The starting design was a 116-residue nanobody modelled against an FeS cluster biogenesis domain-containing protein from Thermoactinomycetaceae. All structures and effects described here came from computation, not from experiment.

Target sequence: MEIQVTGPAAKALRSKQGSETVAWRLAAVHAGCGCGEDLLFEMERDHPRPDDVWLKAEGIPFLIDPHSRSYLDRKLVVDYCEERGTFTLKSDSQIYRSHIRL

Starting nanobody: EVQLVESGGGLVQAGGSLGLSCSASGLIGPILEAGWYRQAPGKQREFVARINNGGTTAYADTVKGRFTISRDNAKNTVYLQMNSLKPEDTAVYYCSSIDDDFDFYWGQGTLVTVSS

Folding the sequences together gives this model.
């Protein structure tokens, strides 16, 4: 599994890194409606958990747990729209989540 | 090459104490965060404790008040003092480190056995 971080995204992530920021977790979470098939993809600050995939791109560390990995393609892209101030998590074939505000 | 080596594991009676250490070699920069994890037979590996470069700590609920993580930056060594040990604390204990380049390292583990 690999991750690409675009130049604008790398700049934006570094500017949002606080003193407590260790890594960025990419997670698939179920929506709280109880429907069971609704997934949201999130990007949030976290610390390593057992069995995480640890990835680094542009000097920025990412964590993916085994559950979330099952929903993600092998090649991921984190992009950033400077005009909107938001991130997009995607692959070559699909967008997992757009308009992420950190 | 960065290597983390745990030491201090062994057999101890319930209610006893044991100190673990984790020595890092080959690190070029300082340790940003260090941690301890453990894996009991037949269970998933679980978080035990972490400490950052500013000395801020966090503990798993199951060990709060009994275990203390500390670090010696001059020696690149991380410690876990384990007091009031219970048979449930029996596990292989692994140390971890994140350097200032955000590279993550594991140790090979040290066995702690707590007998009743």
């Amino acid at each position: 599994m690999e991750i690409q971080v675009t130049g604008p995204a790398a700049k934006a992530l570094r500017s949002k890194q606080g003193s407590e920021t260790v890594a960025w977790r990419l997670a698939a979470v179920h929506a709280g409606c109880g429907c069971g098939e609704d997934l949201l993809f999130e990007m949030e600050r976290d610390h390593p958990r057992p069995d995480d995939v640890w990835l680094k791109a542009e000097g920025i560390p990412f964590l993916i747990d085994p559950h979330s990995r099952s929903y993600l393609d092998r090649k991921l892209v984190v992009d950033y729209c400077e005009e909107r101030g938001t991130f997009t998590l995607k692959s070559d074939s699909q967008i997992y989540r757009s308009h992420i505000r950190l | 090459e960065v290597q983390l080596v745990e030491s201090g594991g062994g057999l101890v009676q319930a209610g006893g104490s044991l100190g673990l250490s984790c020595s890092a070699s080959g690190l070029i920069g300082p340790i940003l965060e260090a941690g301890w994890y453990r894996q009991a037979p037949g269970k998933q590996r679980e978080f035990v404790a972490r400490i950052n470069n500013g000395g801020t700590t966090a503990y798993a609920d199951t060990v709060k008040g009994r275990f203390t993580i500390s670090r010696d930056n001059a020696k690149n060594t991380v410690y876990l003092q384990m007091n009031s040990l219970k048979p449930e604390d029996t596990a292989v204990y692994y140390c971890s480190s994140i350097d200032d380049d955000f590279d993550f390292y594991w140790g090979q583990g040290t066995l702690v056995t707590v007998s009743s």

Residues are numbered sequentially along each chain, not by an antibody scheme, and mutations always refer to the binder. The nanobody's CDR3 lay against a target strand. There, Asp101 and Phe102 made backbone hydrogen bonds to target Lys56 and Trp54 respectively, and Asp103 formed a salt bridge with Lys56. Binder Ile98 and Phe104 rested on target Pro48 and Trp54, and Phe102 on target Gln17 and Pro61. Glu33 in CDR1 and Arg50 in CDR2 both hydrogen-bonded to target His47. From the framework, Tyr37 bonded to the backbone of target Pro48 and joined Arg45 against target Pro50. This design was the first reference, the best design so far, on which each trial was built.

Trial 1 combined p.Glu33Gln, p.Asn52Tyr and p.Asp101Phe. Glu33 had held target His47, Asn52 had grazed target Glu20, and Asp101 had bonded to target Lys56. Predicted binding was greatly reduced, and no reliable pose emerged. Removing the charge beside His47 or adding two bulky rings could have been responsible.

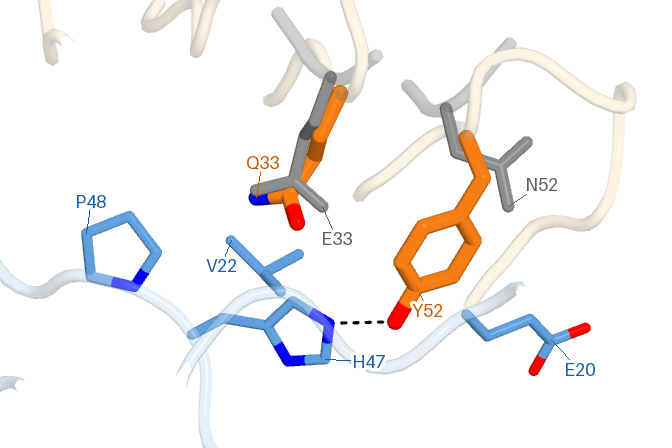
Binder p.Glu33Gln and p.Asn52Tyr near target Glu20, Val22 and His47, with old side chains gray, new ones orange and target residues blue. Throughout, dashed lines are the polar contacts of just the one model drawn; only those that persist from model to model count as bonds in the text.

Trial 2 made p.Arg50Lys, p.Thr56Glu and p.Phe102Leu. Arg50 had bonded to target His47, Thr56 had no lasting contact, and Phe102 had leaned on target Gln17 and Pro61. With these mutations, binding would probably be severely compromised. The model could not settle the complex. Lysine keeps the charge but lacks arginine's flat hydrogen-bonding group, and leucine lacks a ring, so either loss may have mattered.

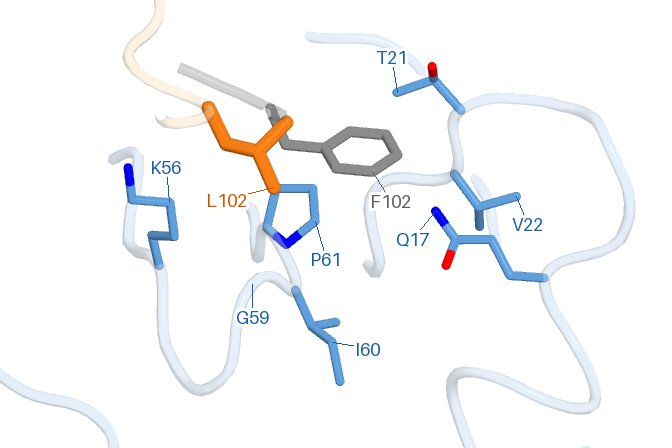
Binder p.Phe102Leu near target Gln17, Val22 and Pro61.

Trial 3 paired p.Phe102Tyr with p.Phe104Leu, at the CDR3 rings lying on target Gln17 and Pro61 and on target Pro48 and Trp54, respectively. The modelled complex appeared more stable, and this variant became the reference. Tyr102 kept the Pro61 contact and the backbone bond to Trp54 while adding a hydrogen bond to Gln17. Leu104 covered the same partners as before. The new bond or a better fit of leucine may have helped, but the two were not tested apart.

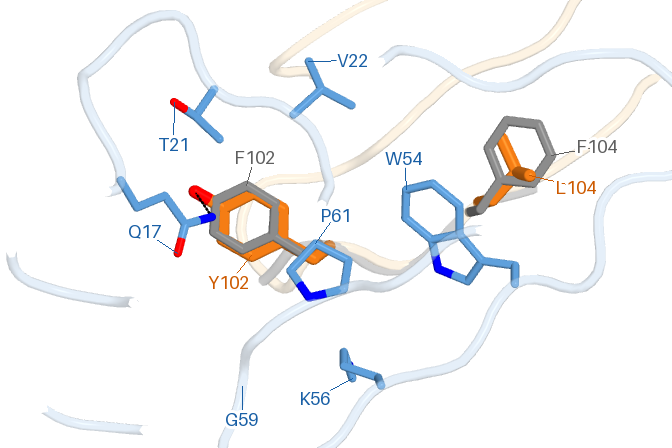
Binder p.Phe102Tyr and p.Phe104Leu with target Gln17, Trp54 and Pro61.

Trial 4 made p.Glu33Asp and p.Tyr102Phe. In the reference, Glu33 lay against target Val22 and bonded to His47, while Tyr102 bonded to target Gln17. Binding was predicted to be much poorer, with no dependable pose. Phe102 had been accommodated in the starting design, so suspicion fell on Asp33, which has the same charge as glutamate but perhaps too short a reach.

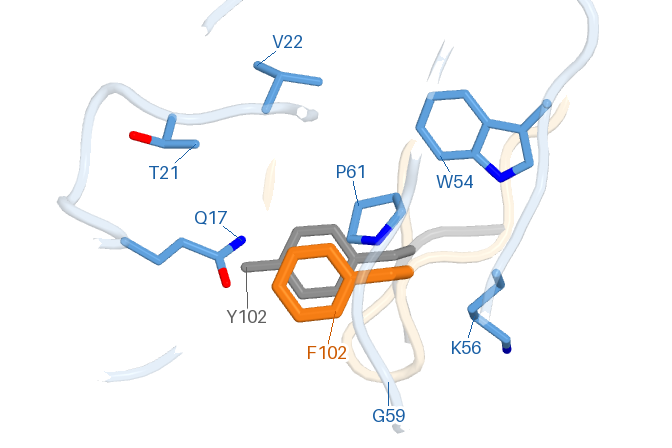
Binder p.Tyr102Phe near target Gln17, Val22 and Pro61.

Trial 5 introduced p.Asp101Glu and p.Leu104Trp, where the old residues had made the backbone bond to target Lys56 and covered target Pro48 and Trp54. The computation placed the variant below the reference. Both new residues kept those contacts, which therefore did not explain the decline. Tryptophan may have been too bulky, though the longer glutamate could also have contributed.

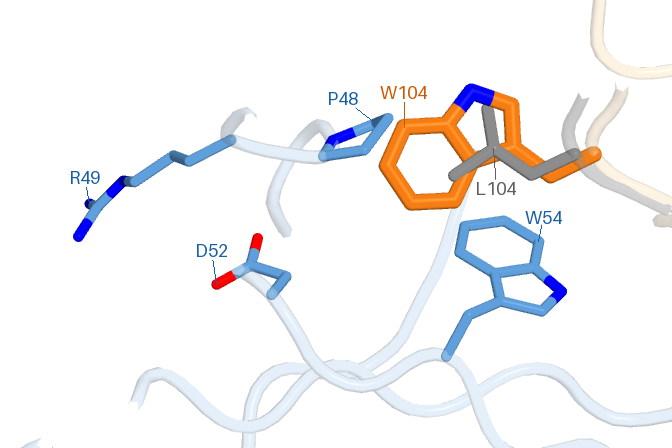
Binder p.Leu104Trp beside target Pro48, Arg49, Asp52 and Trp54.

Trial 6 combined p.Glu33Phe, p.Tyr102Leu and p.Asp103Trp, replacing partners of target His47, of Gln17 and Pro61, and of Lys56. The mutations were predicted to hurt binding badly, and the binder could not be placed with confidence. Hydrophobic side chains cannot supply the hydrogen bonds or salt bridge of the old ones, a plausible cause.

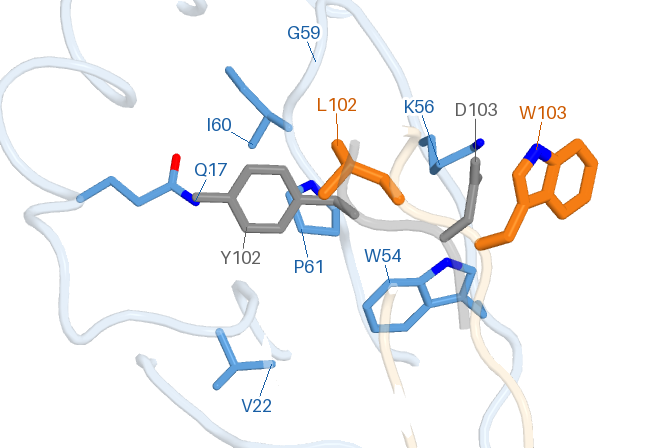
Binder p.Tyr102Leu and p.Asp103Trp near target Gln17, Trp54, Lys56 and Pro61.

Trial 7 made p.Asn52Thr, p.Asn53Ser, p.Asp100Ser and p.Leu104Phe. Asn52 had hydrogen-bonded to target Glu20, Leu104 had covered target Pro48 and Trp54, and the other two had no persistent contacts. Predicted binding was essentially unchanged, so the reference was kept. Thr52 only brushed target His47, both serines stayed clear of the target, and Phe104 took over leucine's contacts. This suggested that the CDR2 tip tolerated change and that either residue could serve at 104.

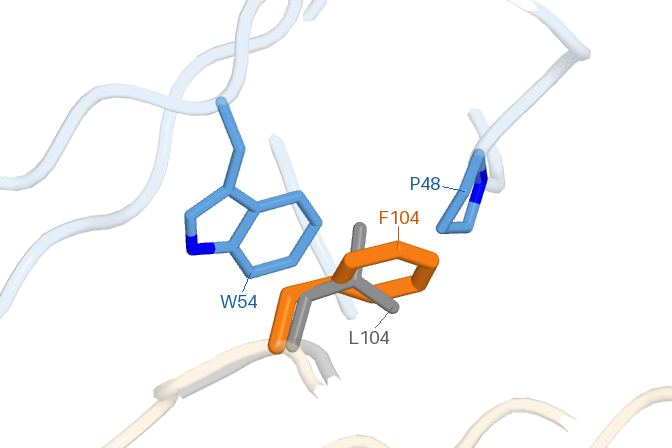
Binder p.Leu104Phe with target Pro48 and Trp54.

Trial 8 paired p.Tyr102Ile with p.Asp103Gln, at the ring on target Pro61 and the acid facing target Lys56. Binding would probably be heavily compromised, and the prediction gave no trustworthy pose. Isoleucine offers no flat face to proline and neutral glutamine cannot form a salt bridge, so both were suspects.

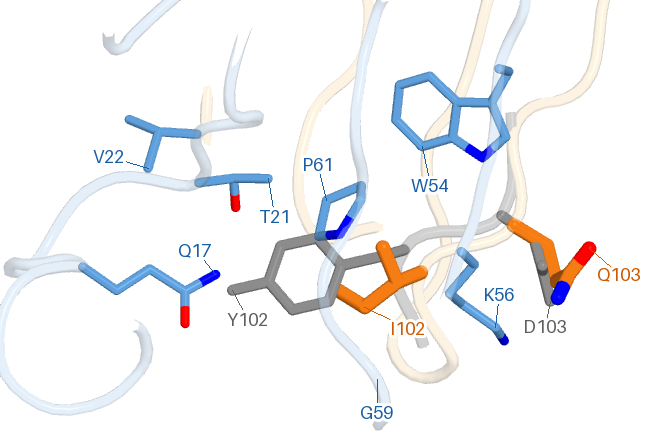
Binder p.Tyr102Ile and p.Asp103Gln near target Gln17, Lys56 and Pro61.

Trial 9 introduced p.Arg50Glu, p.Asp103Tyr and p.Leu104Tyr. The old residues had engaged target His47, Lys56, and Pro48 with Trp54, respectively. The computed complex appeared far less stable and its arrangement was uncertain. Reversing the charge at 50 put a second acid near binder Glu33, which, along with the removal of the salt bridge, may have undone the fit.

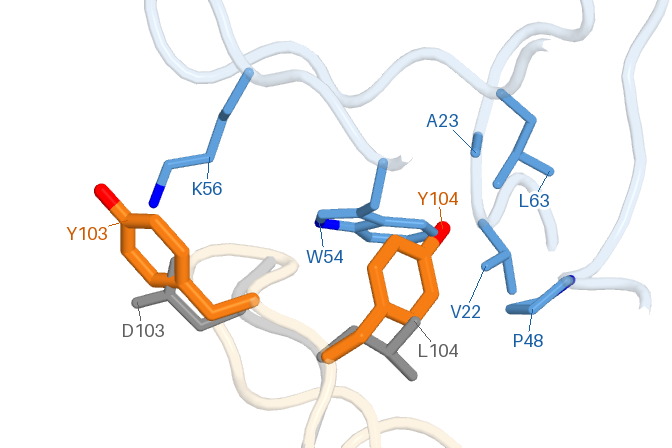
Binder p.Leu104Tyr and p.Asp103Tyr, laid onto the reference pose, near target Pro48, Trp54 and Lys56.

Trial 10 made p.Glu33Lys, p.Ile98Phe, p.Tyr102Gln and p.Leu104Ile. Glu33 had bonded to target His47, Tyr102 had lain on target Pro61, and the other two had shared target Pro48 and Trp54. Binding was expected to be far poorer, and no pose was convincing. Lys33 placed a positive charge near binder Arg50, but the reshaped CDR3 was an equally possible cause.

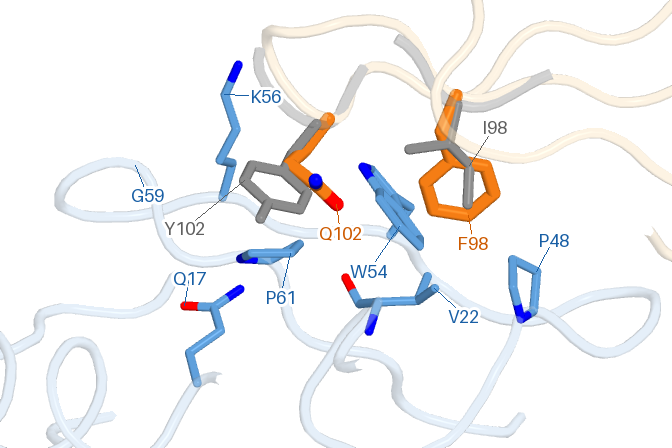
Binder p.Tyr102Gln and p.Ile98Phe, laid onto the reference pose, near target Gln17, Pro48, Trp54 and Pro61.

Trial 11 paired p.Glu33Met with p.Arg50Pro, changing both residues that hydrogen-bonded to target His47. The computation put it far below the reference, without a credible pose. CDR3 was intact, so it evidently could not compensate. Neither new side chain is a good partner for histidine's polar atoms, and proline may also have distorted the binder's strand.

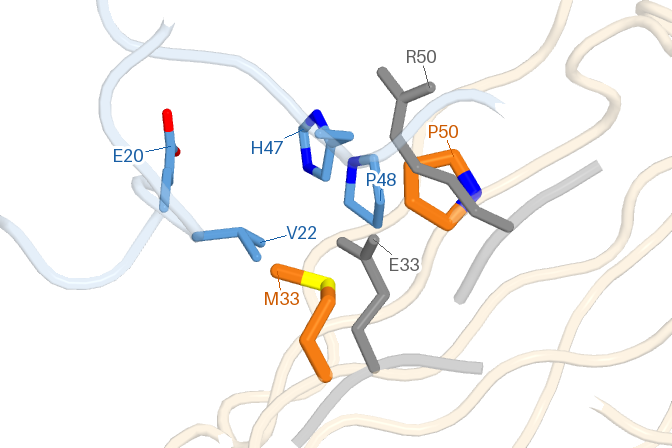
Binder p.Glu33Met and p.Arg50Pro near target Val22, His47 and Pro48.

Trial 12 combined p.Asn52Gly, p.Ile98Leu, p.Asp101Asn and p.Tyr102Thr. These positions had touched target Glu20, Pro48 and Trp54, Lys56, and Gln17 and Pro61, in that order. The set was predicted to hurt binding greatly and left the pose unresolved. Threonine's small size in place of a ring was a likely factor, though it was not isolated.

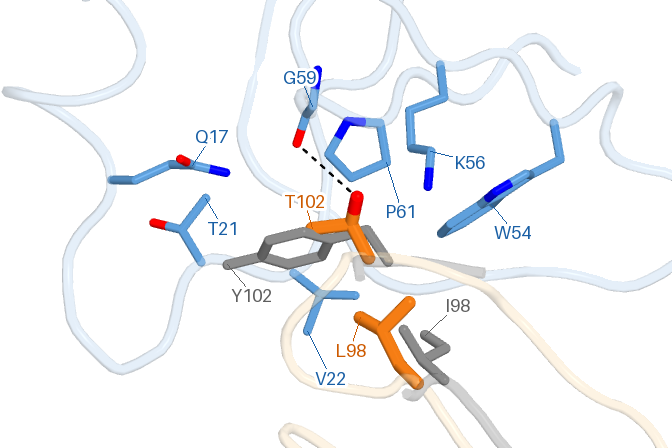
Binder p.Tyr102Thr and p.Ile98Leu near target Gln17, Val22, Trp54 and Pro61.

Trial 13 made p.Glu33Gln, p.Asp101Ala and p.Asp103Glu, at the acid bonded to target His47 and the two that met target Lys56. Predicted binding was sharply reduced, with no reliable placement. Position 101 had bonded through its backbone, which alanine retains, so the neutralized 33 or the lengthened 103 seemed likelier causes.

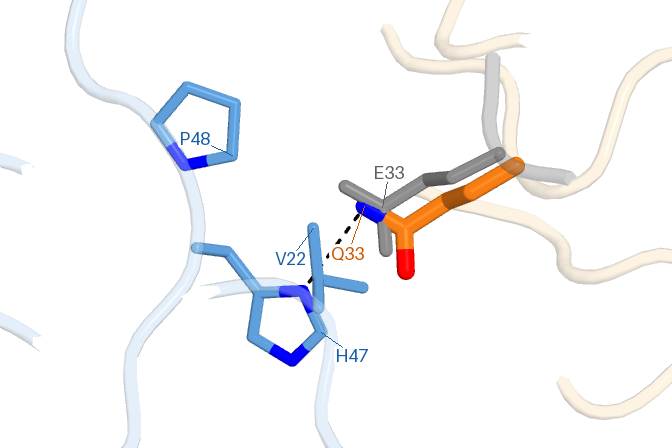
Binder p.Glu33Gln near target Val22, His47 and Pro48.

Trial 14 introduced p.Glu33Tyr, p.Arg50Glu, p.Tyr102Gln and p.Leu104Phe. The first two sites had held target His47, the third Gln17 and Pro61, and the fourth Pro48 and Trp54. Binding would probably be greatly compromised, and the model found no firm pose. Phe104 had been tolerated earlier, which pointed to the other three mutations.

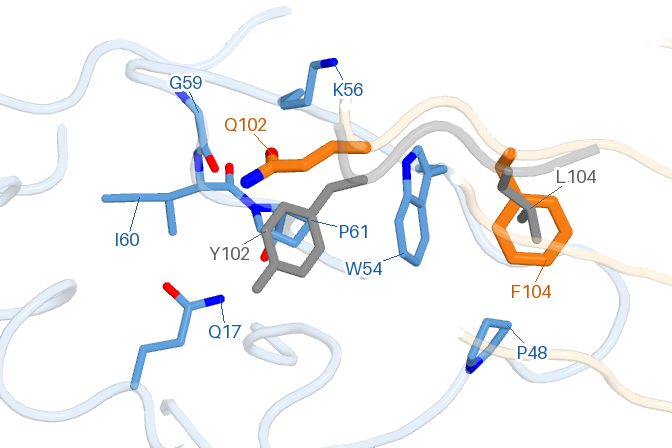
Binder p.Tyr102Gln and p.Leu104Phe, laid onto the reference pose, near target Gln17, Pro48, Trp54 and Pro61.

Trial 15 made p.Arg50Phe, p.Ile98Val, p.Asp101Gly and p.Leu104Ile. Arg50 had bonded to target His47, Asp101 to target Lys56, and the two aliphatic residues had covered target Pro48 and Trp54. The modelled complex appeared much less stable, and its geometry was in doubt. Losing the arginine, thinning the hydrophobic cover or loosening CDR3 with glycine could each have contributed.

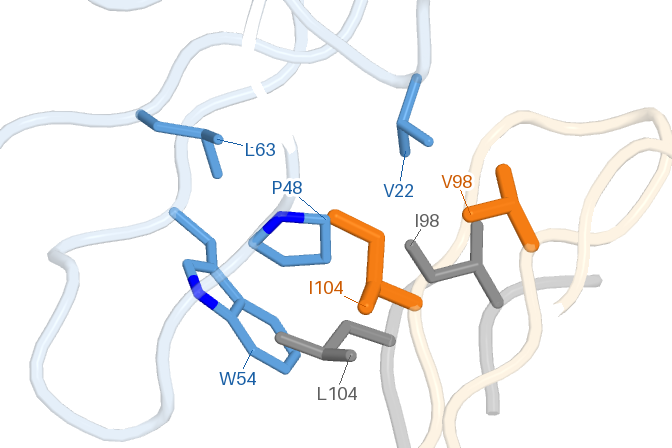
Binder p.Leu104Ile and p.Ile98Val near target Val22, Pro48 and Trp54.

Trial 16 combined p.Arg50Phe, p.Ile98Glu, p.Tyr102Thr and p.Leu104Tyr, at residues that had met target His47 (50), Pro48 and Trp54 (98 and 104), and Gln17 and Pro61 (102). Binding was predicted to be far poorer, and no pose could be trusted. Glu98 would put a charge against a nonpolar surface, probably adding to the cost of losing the arginine and the ring at 102.

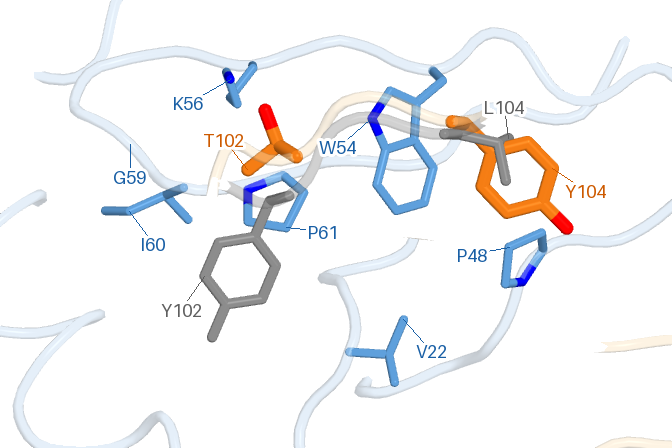
Binder p.Tyr102Thr and p.Leu104Tyr, laid onto the reference pose, near target Pro48, Trp54 and Pro61.

Trial 17 made p.Asn52Thr, p.Asn53Ile, p.Gly54Thr and p.Tyr102Phe. Asn52 had bonded to target Glu20 and Tyr102 to target Gln17, while Asn53 and Gly54 had no sustained contact. The computation placed this variant above the reference, which it replaced. Binder Thr52 and Thr54 both hydrogen-bonded to Glu20 and lay against it, and Ile53 stayed free. Phe102 gave up the Gln17 bond but kept its contacts with target Pro61 and Trp54, and both it and Ile98 now reached target Val22. Threonine hydroxyls suit a carboxylate, so the firmer hold on Glu20 may have driven the gain. Thr52 had not made that bond in trial 7, suggesting that it depended on its neighbours.

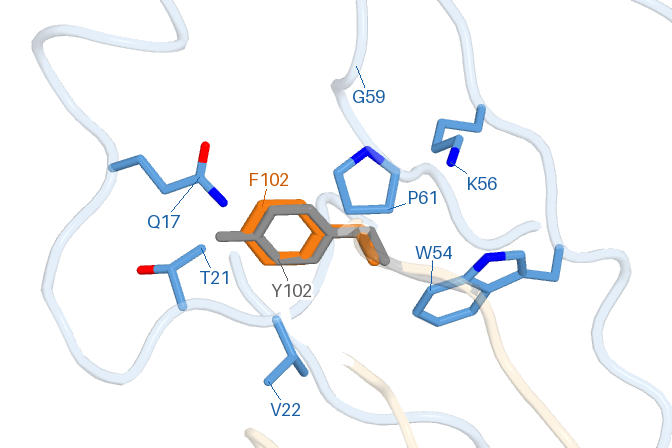
Binder p.Tyr102Phe with target Gln17, Val22, Trp54 and Pro61.

Trial 18 introduced p.Ile53Pro, p.Thr56Asn and p.Ala58Asn. Only Thr56 had touched the target, lightly, at Glu20. The mutations were predicted to help binding, and the variant became the reference. Pro53 settled against target Glu20 and Val22, Asn56 hydrogen-bonded to Glu20, and Asn58 made no steady contact. Binder Thr54 also reached target Ser19. Thr52 kept its bond to Glu20 but no longer pressed against it, and Arg50 lost its bond to target His47 while still lying on it. Proline may have stiffened CDR2 in a shape that fitted the target loop, with the new amide helping to outweigh those losses.

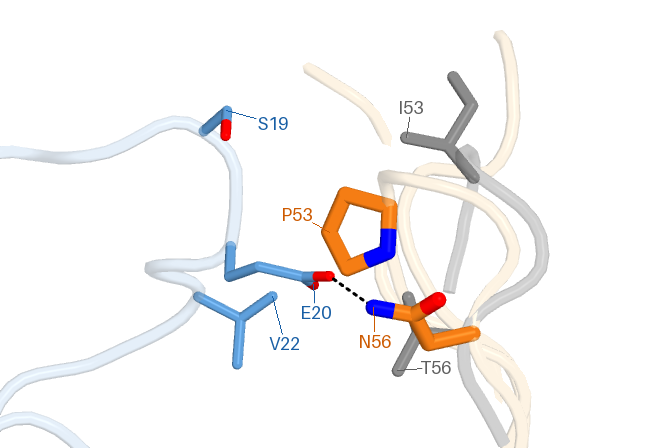
Binder p.Ile53Pro and p.Thr56Asn with target Ser19, Glu20 and Val22.

The best design overall was that of trial 18, with a confidently modelled interface and predicted binding far better than at the start. It carried p.Asn52Thr, p.Asn53Pro, p.Gly54Thr, p.Thr56Asn, p.Ala58Asn and p.Phe104Leu.

Final nanobody: EVQLVESGGGLVQAGGSLGLSCSASGLIGPILEAGWYRQAPGKQREFVARITPTGNTNYADTVKGRFTISRDNAKNTVYLQMNSLKPEDTAVYYCSSIDDDFDLYWGQGTLVTVSS

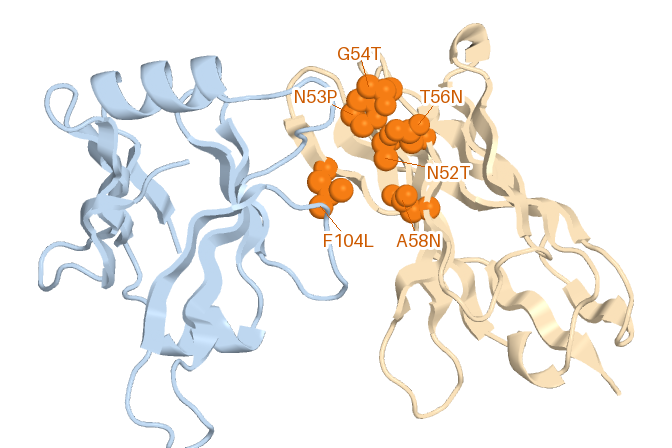
The whole final complex, with the target pale blue, the binder pale orange and side chains that differ from the start as orange spheres.

The predictions favored keeping binder Glu33 and Arg50 against target His47, Asp103 paired with target Lys56, and an aromatic ring, phenylalanine or tyrosine, at 102 over target Pro61. Every variant that lost its pose had departed from at least one of these, although always alongside other mutations. They also favored hydrophobic cover for target Pro48 and Trp54, from Ile98 and from leucine or phenylalanine at 104, with CDR3 backbone bonds running to the target strand. Framework Tyr37 and Arg45 supported target Pro50 but were never varied.

The clearest room for predicted gain lay in CDR2, with small, neutral hydrogen-bond donors at 52, 54 and 56 around target Glu20 and proline at 53 against target Val22. The predictions argued against replacing the charged residues at 33, 50 and 103, even conservatively, against removing the ring at 102 and, less firmly, against a side chain as large as tryptophan at 104.